# Side-chain swaps in a minibinder against methylated-DNA--protein-cysteine methyltransferase

The target is methylated-DNA--protein-cysteine methyltransferase from Desulfobulbaceae.

Target sequence: MLSTTVLSTSLGQFTLQADTTGLCGLLFPDEAASPVSTSPVDITTHPLLMETGRQLLAYLDGRLHTFDLPLSIHGTPFQQQVWMQLCAIPYGHTMTYGQLAERIGNRNKARAVGGAAHANPLGIIIPCHRLIGAKGRLTGFGGGLPMKQTLLNLEQRFLFSGTGKKGCPKAEATS

Starting binder sequence: QDLTIDADEFLEYIENDGDDPFAGITSAEEWRRRARALAEALRARGIEAEAPDYITLTFRRKGEWYFFPLPPALIEAYRSQ

Structure prediction before any mutation:
Amino acid sequence: MLSTTVLSTSLGQFTLQADTTGLCGLLFPDEAASPVSTSPVDITTHPLLMETGRQLLAYLDGRLHTFDLPLSIHGTPFQQQVWMQLCAIPYGHTMTYGQLAERIGNRNKARAVGGAAHANPLGIIIPCHRLIGAKGRLTGFGGGLPMKQTLLNLEQRFLFSGTGKKGCPKAEATS
Amino acid sequence: QDLTIDADEFLEYIENDGDDPFAGITSAEEWRRRARALAEALRARGIEAEAPDYITLTFRRKGEWYFFPLPPALIEAYRSQ
């Protein structure tokens, strides 16, 4: 049973999903509904989904560069290795599929890296949008290529030109 | 002069085995000028292209989008200034 809620943002309605151990799904506005059994909740009654919503809104405003949320994700060892490497790509940076494949020990696995990135259940939070094709080519993304371009441009904008500080990586969401 | 990237040479790089036209750029300001000039040259050829905040280059060619951010090494150099 997954608790689910819809979050309205400047980029449309995202669907957030949590189980008893953590955040397990983020659906983009254009993403098809999963056949997984879900129980809709009011976001104000679910502390984790409410905190996820606050962090996501802060990220979209350029005020948050790093998410700090308990995650409940499931995948093969290879998928989890890819997702871990995606999380290591700094805000405002990109990496090619081949470069990431090389980091996990085999450059010949760039296509398999792409498949694992596509299976990412928590887009944005696990930043698969930061993974791009050779020579700048934007390829496959669960939220659609316009959304991928929007997220990449947003990170560039708030890295250098925001009215706040110059996108310092130490700017954080701790309490 | 030598900071300008020819649009035809850039498209050759994108589509074939041409040399990386951004190789050897050592400053973020040089990058921004080249990205903006390249976006204008691409638009003059009817290619949908933008250089928002003049630190990225994005364009659409043959139905595909391309994205060229400020390279990581130049991000670090720019932030140190």

All structures and binding effects described here are model predictions, not experimental findings.

## Round 1: A28Y and Y78E

Binder A28, in helix 2, has no stable contact with the target, while Y78, in helix 3, rests against target F160. The predicted interaction between the target and the double variant benefits, and this becomes the working design.

Y28 grazes target F160, and E78 still rests against it. Elsewhere, binder D53 gains a salt bridge to target R157, while binder L70 and R79 engage target L159, the latter through a hydrogen bond to its backbone. The gain may come from these indirect adjustments, but neither swap can be credited alone.

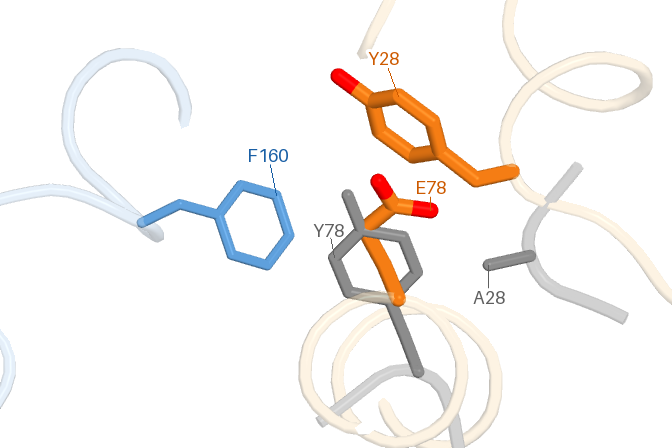
A28Y and Y78E near target F160, with old side chains in gray, new ones in orange and target residues in blue. In every panel, a dashed line is a polar contact in that particular model; a bond that most other predictions lack is treated as absent in the text.

## Round 2: F10L, Y54G and W65L

Neither binder F10 (helix 1) nor Y54 (a loop) contacts the target consistently. W65, in strand 3, pairs its backbone with target L138 and lies against L138 and Q149. All told, the variant is predicted to bind more strongly, and all three swaps enter the working design.

L65 keeps the same contacts, so a large aromatic ring appears unnecessary there. L10 and G54 make no lasting contact. The contacts do not explain the improvement.

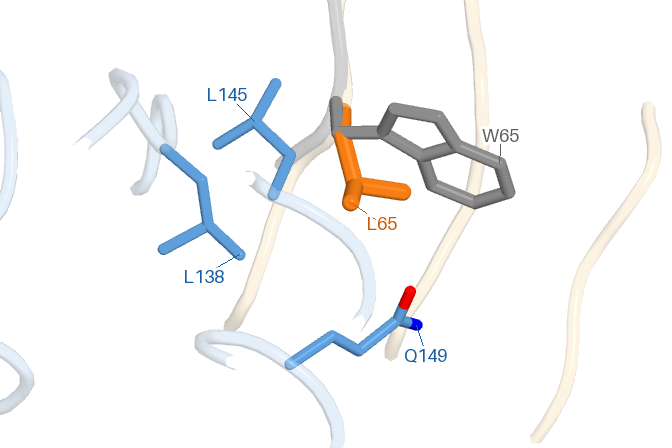
W65L beside target L138, L145 and Q149.

## Round 3: Y13A and F67M

Binder Y13, in helix 1, lies against target K135 and forms a backbone hydrogen bond to it. F67, in strand 3, pairs its backbone with target G136 and nestles against L138 and L152. Compared with the working design, the variant shows a large loss of predicted affinity and is set aside.

A13 hardly reaches target K135. M67 keeps the old contacts and adds target Q149, but binder T58 loses its hydrogen bond to that residue. Alanine cannot cover a lysine's hydrocarbon stem as a ring can, and flexible methionine may fit the leucines less snugly. Either swap could be responsible.

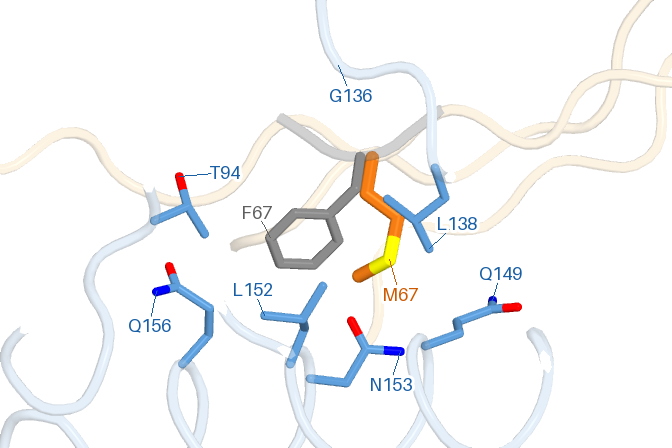
F67M among target G136, L138, Q149 and L152.

## Round 4: Y13F and P72E

Binder Y13 again is the ring against target K135, and P72, in helix 3, touches target H93. Once these swaps are introduced, the design is predicted to be neither a tighter nor a weaker binder, and neither is kept.

F13 reproduces the tyrosine's contacts, which suggests that the hydroxyl is dispensable. E72 trades packing for a hydrogen bond to target H93. Binder T56 gains contacts with target N153 and Q156, while binder D53 and R79 lose some packing, so the changes may cancel.

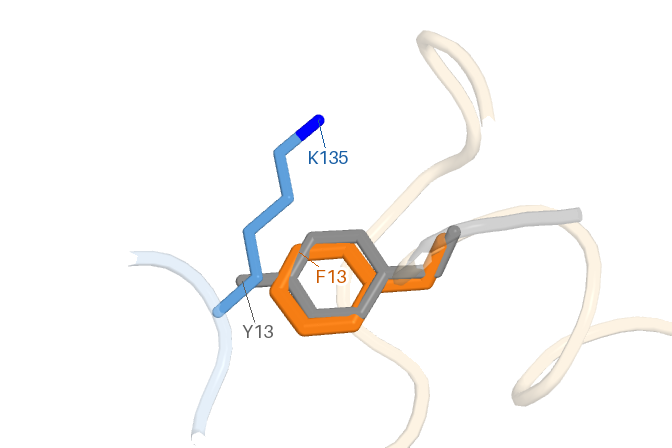
Y13F beside target K135.

## Round 5: N16E

Binder N16 sits in a loop and forms a backbone hydrogen bond to target K135. The swap leaves the binder's modelled hold on the target neither tighter nor looser, so the working design retains asparagine.

E16 makes the same bond and adds no salt bridge. A backbone contact probably depends little on the side chain.

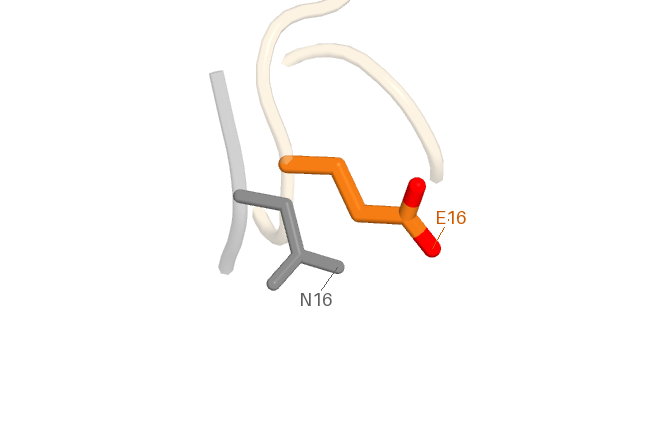
N16E, with no target residue close enough to be drawn.

## Round 6: E64R and P69L

Binder E64, in strand 3, forms a salt bridge with target R137. P69, in the loop after that strand, touches target Q156. It seems from the prediction that this variant binds far less strongly than the working design, and it is dropped.

R64 places a positive charge close to target R137, replacing attraction with likely repulsion. L69 keeps target Q156 and reaches T94, but gives up proline's rigidity. The charge reversal is a plausible cause, although it is not tested alone.

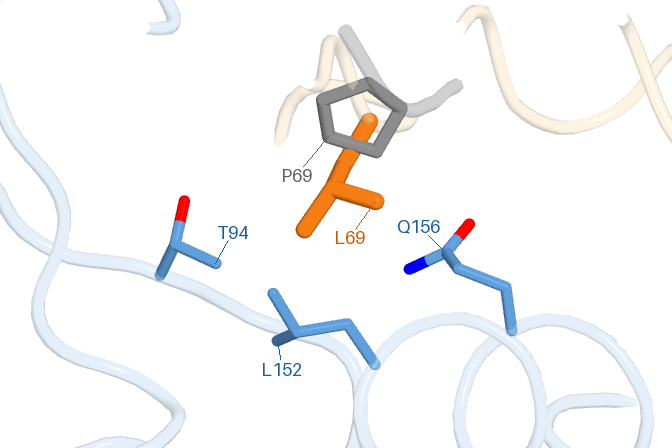
P69L near target T94, L152 and Q156.

## Round 7: P69K

This swap changes only binder P69, the loop residue against target Q156. The predicted interaction with the target is essentially unaffected, and proline stays.

K69 stretches across target G92, H93 and T94 as well as Q156. However, the hydrogen bond from binder T58 to target Q149 disappears, as does the backbone bond from binder L70 to target Q156. The wider reach may be offset by these losses or by a more flexible loop.

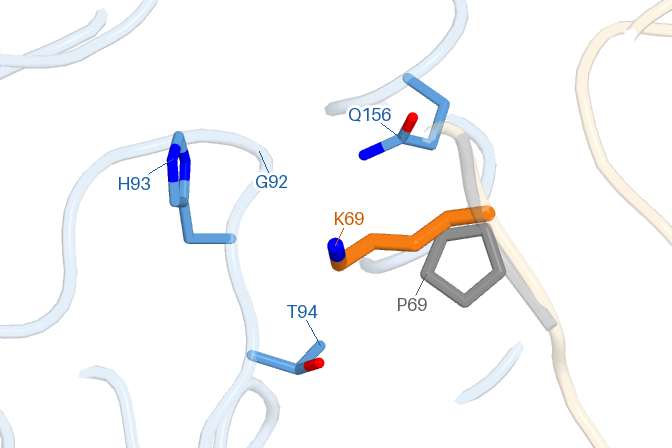
P69K near target G92, H93, T94 and Q156.

## Round 8: Y13L, Y66D and I75E

Binder Y13 covers target K135, Y66 in strand 3 lies over target G136 and R137, and I75 in helix 3 touches target H93 and L159. All told, the variant is predicted to bind much more weakly and is discarded.

No reliable bound arrangement emerges, so new contacts cannot be assigned. Removing two aromatic rings while putting a charge beside target L159 plausibly weakens several parts of the interface at once.

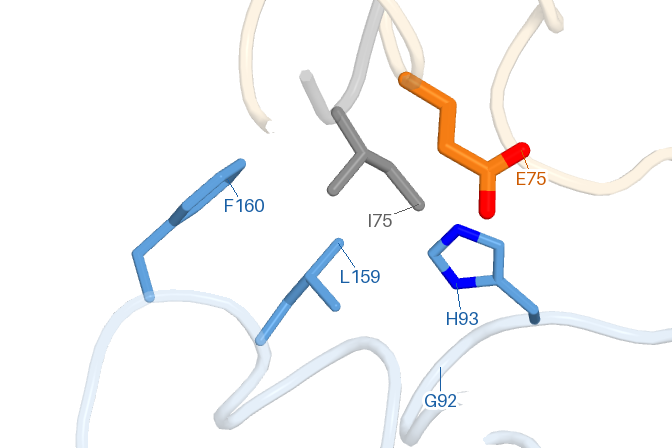
I75E laid onto the earlier design's pose, near target H93, L159 and F160.

## Round 9: D53Q, F68Y and R79N

Binder D53, in a loop, forms the salt bridge with target R157. F68, in strand 3, lies against target K135 and G136. R79, in helix 3, hydrogen-bonds to the backbone of target L159 and touches F160. Relative to the working design, the variant shows a loss of predicted affinity and is not kept.

Y68 preserves its packing and adds a hydrogen bond to the backbone of target K135. Neutral Q53 loses the salt bridge, the shorter N79 only skims the target, and binder T58 releases target Q149. These losses probably outweigh the new bond.

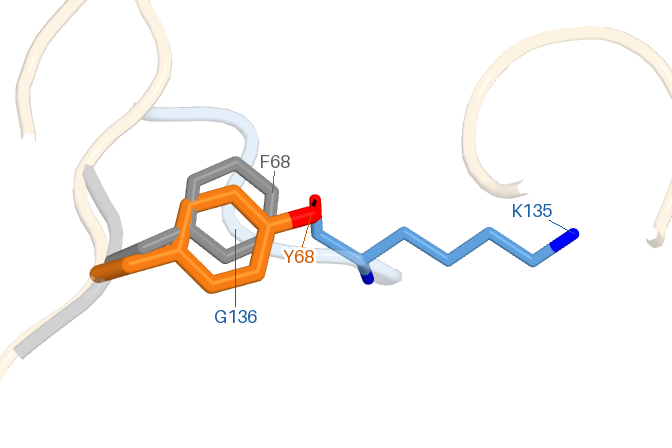
F68Y beside target K135 and G136.

## Round 10: Y66E and P72L

Binder Y66 covers target G136 and R137, and P72 touches target H93. With both swaps introduced, the design becomes a far weaker binder in the model, and the working design stands.

E66 gains a salt bridge with target R137 and a hydrogen bond to its backbone, but leaves G136. L72 scarcely meets target H93. An exposed charge pair may be a poor substitute for a broad ring, although the loss of proline could also be responsible.

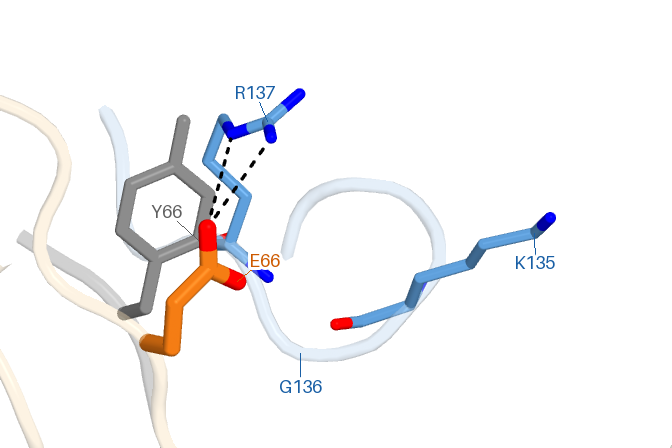
Y66E near target K135, G136 and R137.

## Round 11: Y13K, D17E and Y28N

Binder Y13 rests on target K135, and loop residue D17 forms a salt bridge with the same lysine. Y28 lightly touches target F160. The binder's predicted hold on the target becomes much looser, so the swaps are rejected.

K13 and E17 both make only faint contact with target K135, and N28 remains marginal at F160. Losing the ring and the salt bridge around one lysine is a likely cause, and K13 also brings a like charge.

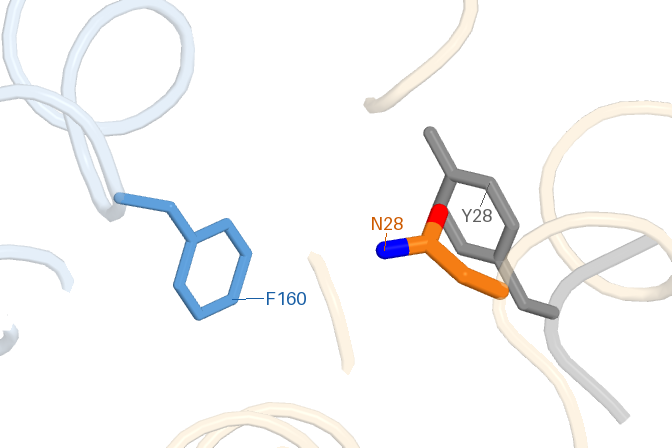
Y28N near target F160.

## Round 12: P52A

Binder P52, in strand 1, just brushes target N153. The variant appears in the model to bind more strongly than the working design, and it takes that design's place.

A52 is equally peripheral, and binder I55 and L65 lose packing against target Q156 and Q149, respectively. The contacts do not account for the gain. Alanine may suit the strand better, since proline restricts the backbone and lacks an amide hydrogen.

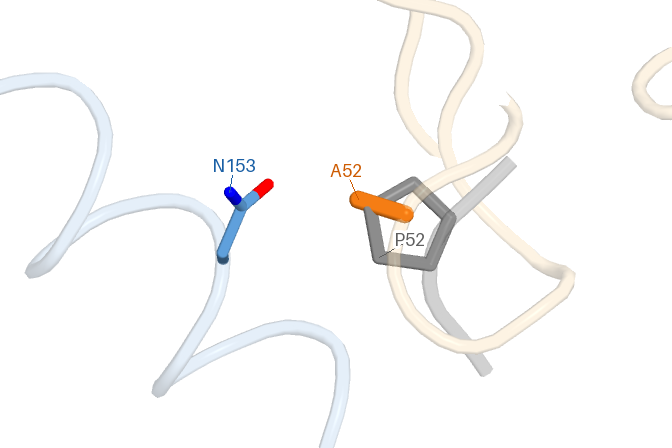
P52A near target N153.

## Round 13: P69K

Binder P69, still against target Q156, is swapped for lysine again, now with A52 present. The predicted interaction suffers, and proline is retained.

K69 reaches target G92, H93, T94 and Q156 as before, and binder I55 and T56 gain contacts, so the contacts do not explain the decline. Proline's rigidity may be useful here. A swap that is neutral in one sequence can evidently be unfavorable in a close relative.

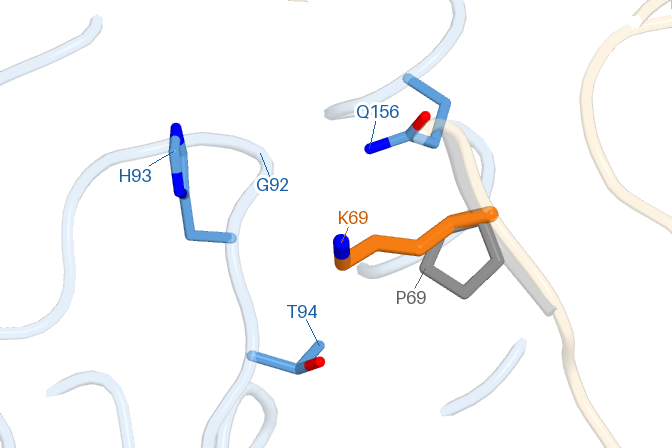
P69K alongside target G92, H93, T94 and Q156.

## Round 14: T56S and P69K

Binder T56, in strand 2, grazes target N153 and Q156, while P69 touches Q156. Overall, the variant is computed to bind more weakly, and it is set aside.

S56 hydrogen-bonds to target N153, and K69 lies against target H93, T94 and Q156. Binder R79 loses its bond to target L159. P69K alone is already unfavorable in this background, so the decline need not come from serine, which fails to rescue it.

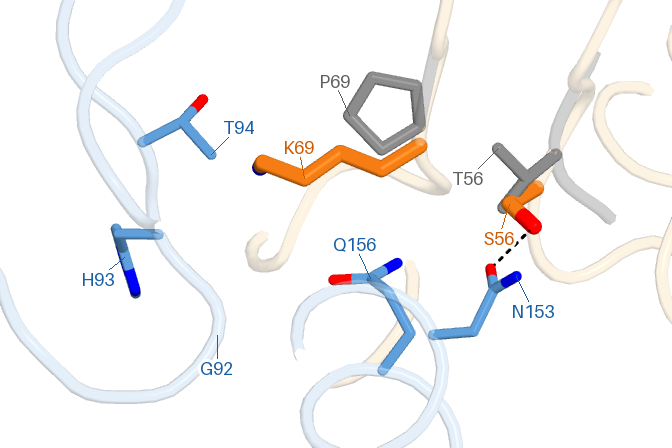
T56S and P69K near target H93, T94, N153 and Q156.

## Round 15: L70K

Binder L70, in the loop before helix 3, forms a backbone hydrogen bond to target Q156 and nestles against L159 and F160. Compared with the working design, the variant shows a loss of predicted affinity, so leucine stays.

K70 keeps the backbone bond but loses both hydrophobic contacts. Binder Y28 and P72 also come away from target F160 and H93, respectively. A charged side chain seems poorly suited to this nonpolar patch.

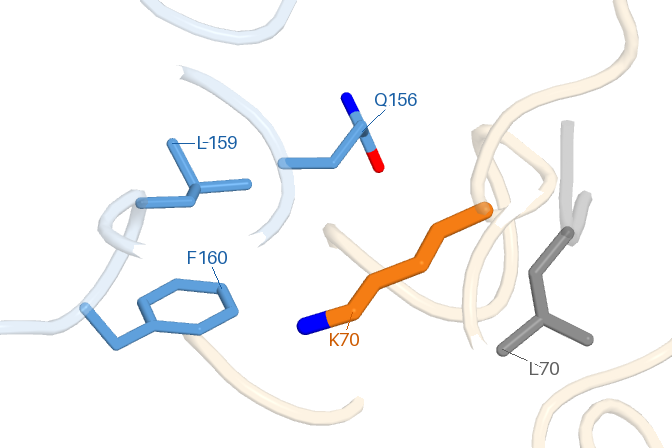
L70K near target Q156, L159 and F160.

## Round 16: L70D

The same binder leucine, against target L159 and F160, is swapped for aspartate. The design becomes a much weaker binder in the prediction and is dropped.

D70 also keeps only the backbone bond to target Q156, and binder R79 loses its contacts with target L159 and F160. Both charges are unfavorable here, pointing to a need for hydrophobic bulk. Aspartate may fare worse because it lacks lysine's long hydrocarbon stem.

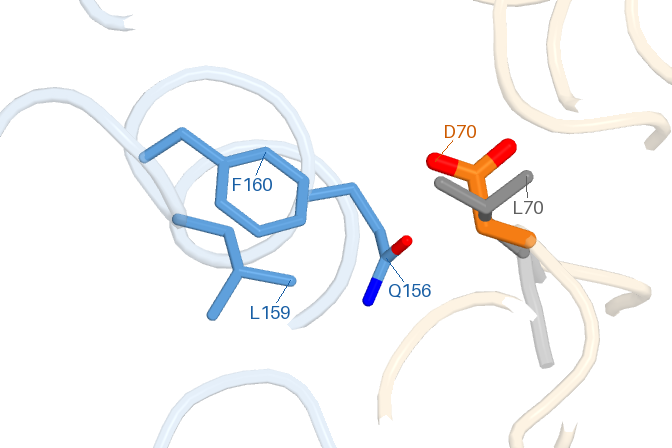
L70D near target Q156, L159 and F160.

## Round 17: I55K, F67D and L70K

Binder I55, in strand 2, lightly touches target Q156. F67 sits against target L138 and L152, and L70 against L159 and F160. The modelled hold on the target is far looser, and none of the swaps is kept.

The model finds no dependable way to dock this variant. L70K is unfavorable alone, and placing aspartate against two target leucines probably adds a heavy cost for shedding its bound water. The separate effects of I55K and F67D are unknown.

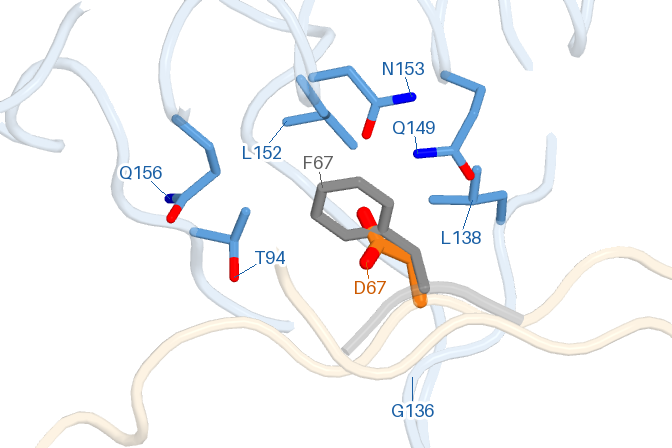
F67D near target G136, L138, Q149 and L152.

## Round 18: N16D

Binder N16 contacts target K135 through its backbone hydrogen bond. The variant seems, by prediction, to bind about as strongly as the working design, which remains unchanged.

D16 preserves the bond. As with glutamate, the negative charge adds no contact, consistent with a mainly backbone role.

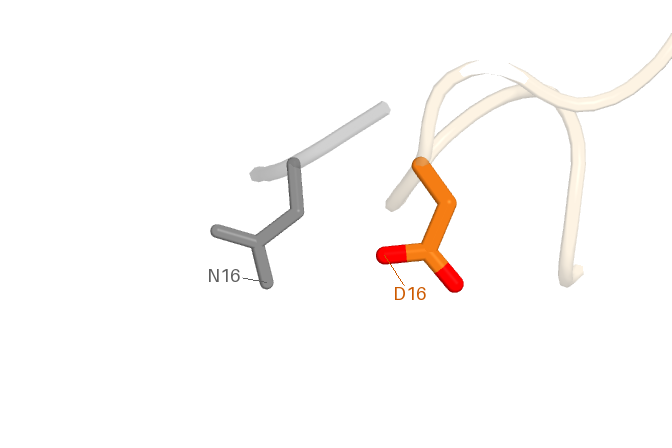
N16D, with no target residue near enough to be drawn.

## What the target wants from a binder

The best design is the one from round 12, carrying F10L, A28Y, P52A, Y54G, W65L and Y78E. It has a confidently modelled interface and is predicted to bind far better than the starting binder.

Final binder sequence: QDLTIDADELLEYIENDGDDPFAGITSYEEWRRRARALAEALRARGIEAEAADGITLTFRRKGELYFFPLPPALIEAERSQ

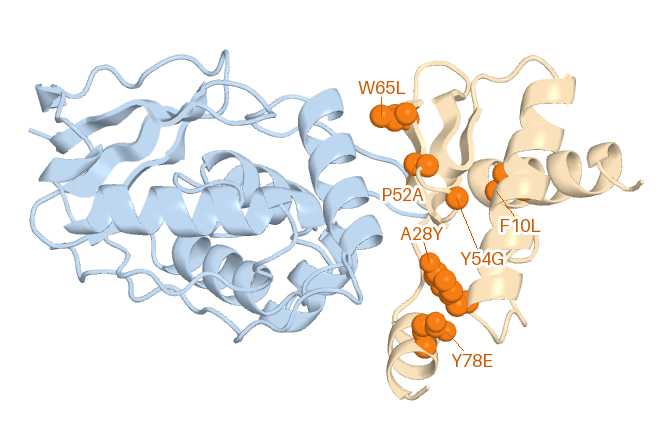
The whole final complex, with the target in pale blue, the binder in pale orange and side chains that differ from the start as orange spheres.

The predictions favor an interface built on binder strand 3, where L65 and F67 pair their backbones with target L138 and G136. Leucine suffices at binder position 65. Aromatic rings appear preferred at binder positions 13 and 68 against target K135, at 66 over target G136 and R137, and at 67 against target L138 and L152, although this evidence comes from combined swaps.

The clearest preference is for a hydrophobic side chain at binder position 70, facing target L159 and F160, a patch also contacted by binder Y28, I75, E78 and R79. At the edges, the favored designs keep acidic binder residues D53 and E64 opposite target R157 and R137. Proline is favored over lysine at binder position 69 and alanine over proline at 52, while position 16 accepts asparagine, aspartate or glutamate.

The predictions argue against putting charges on the hydrophobic patches, placing like charges together, or giving up broad ring contacts for an extra polar bond. Additional contacts alone do not reliably improve predicted binding.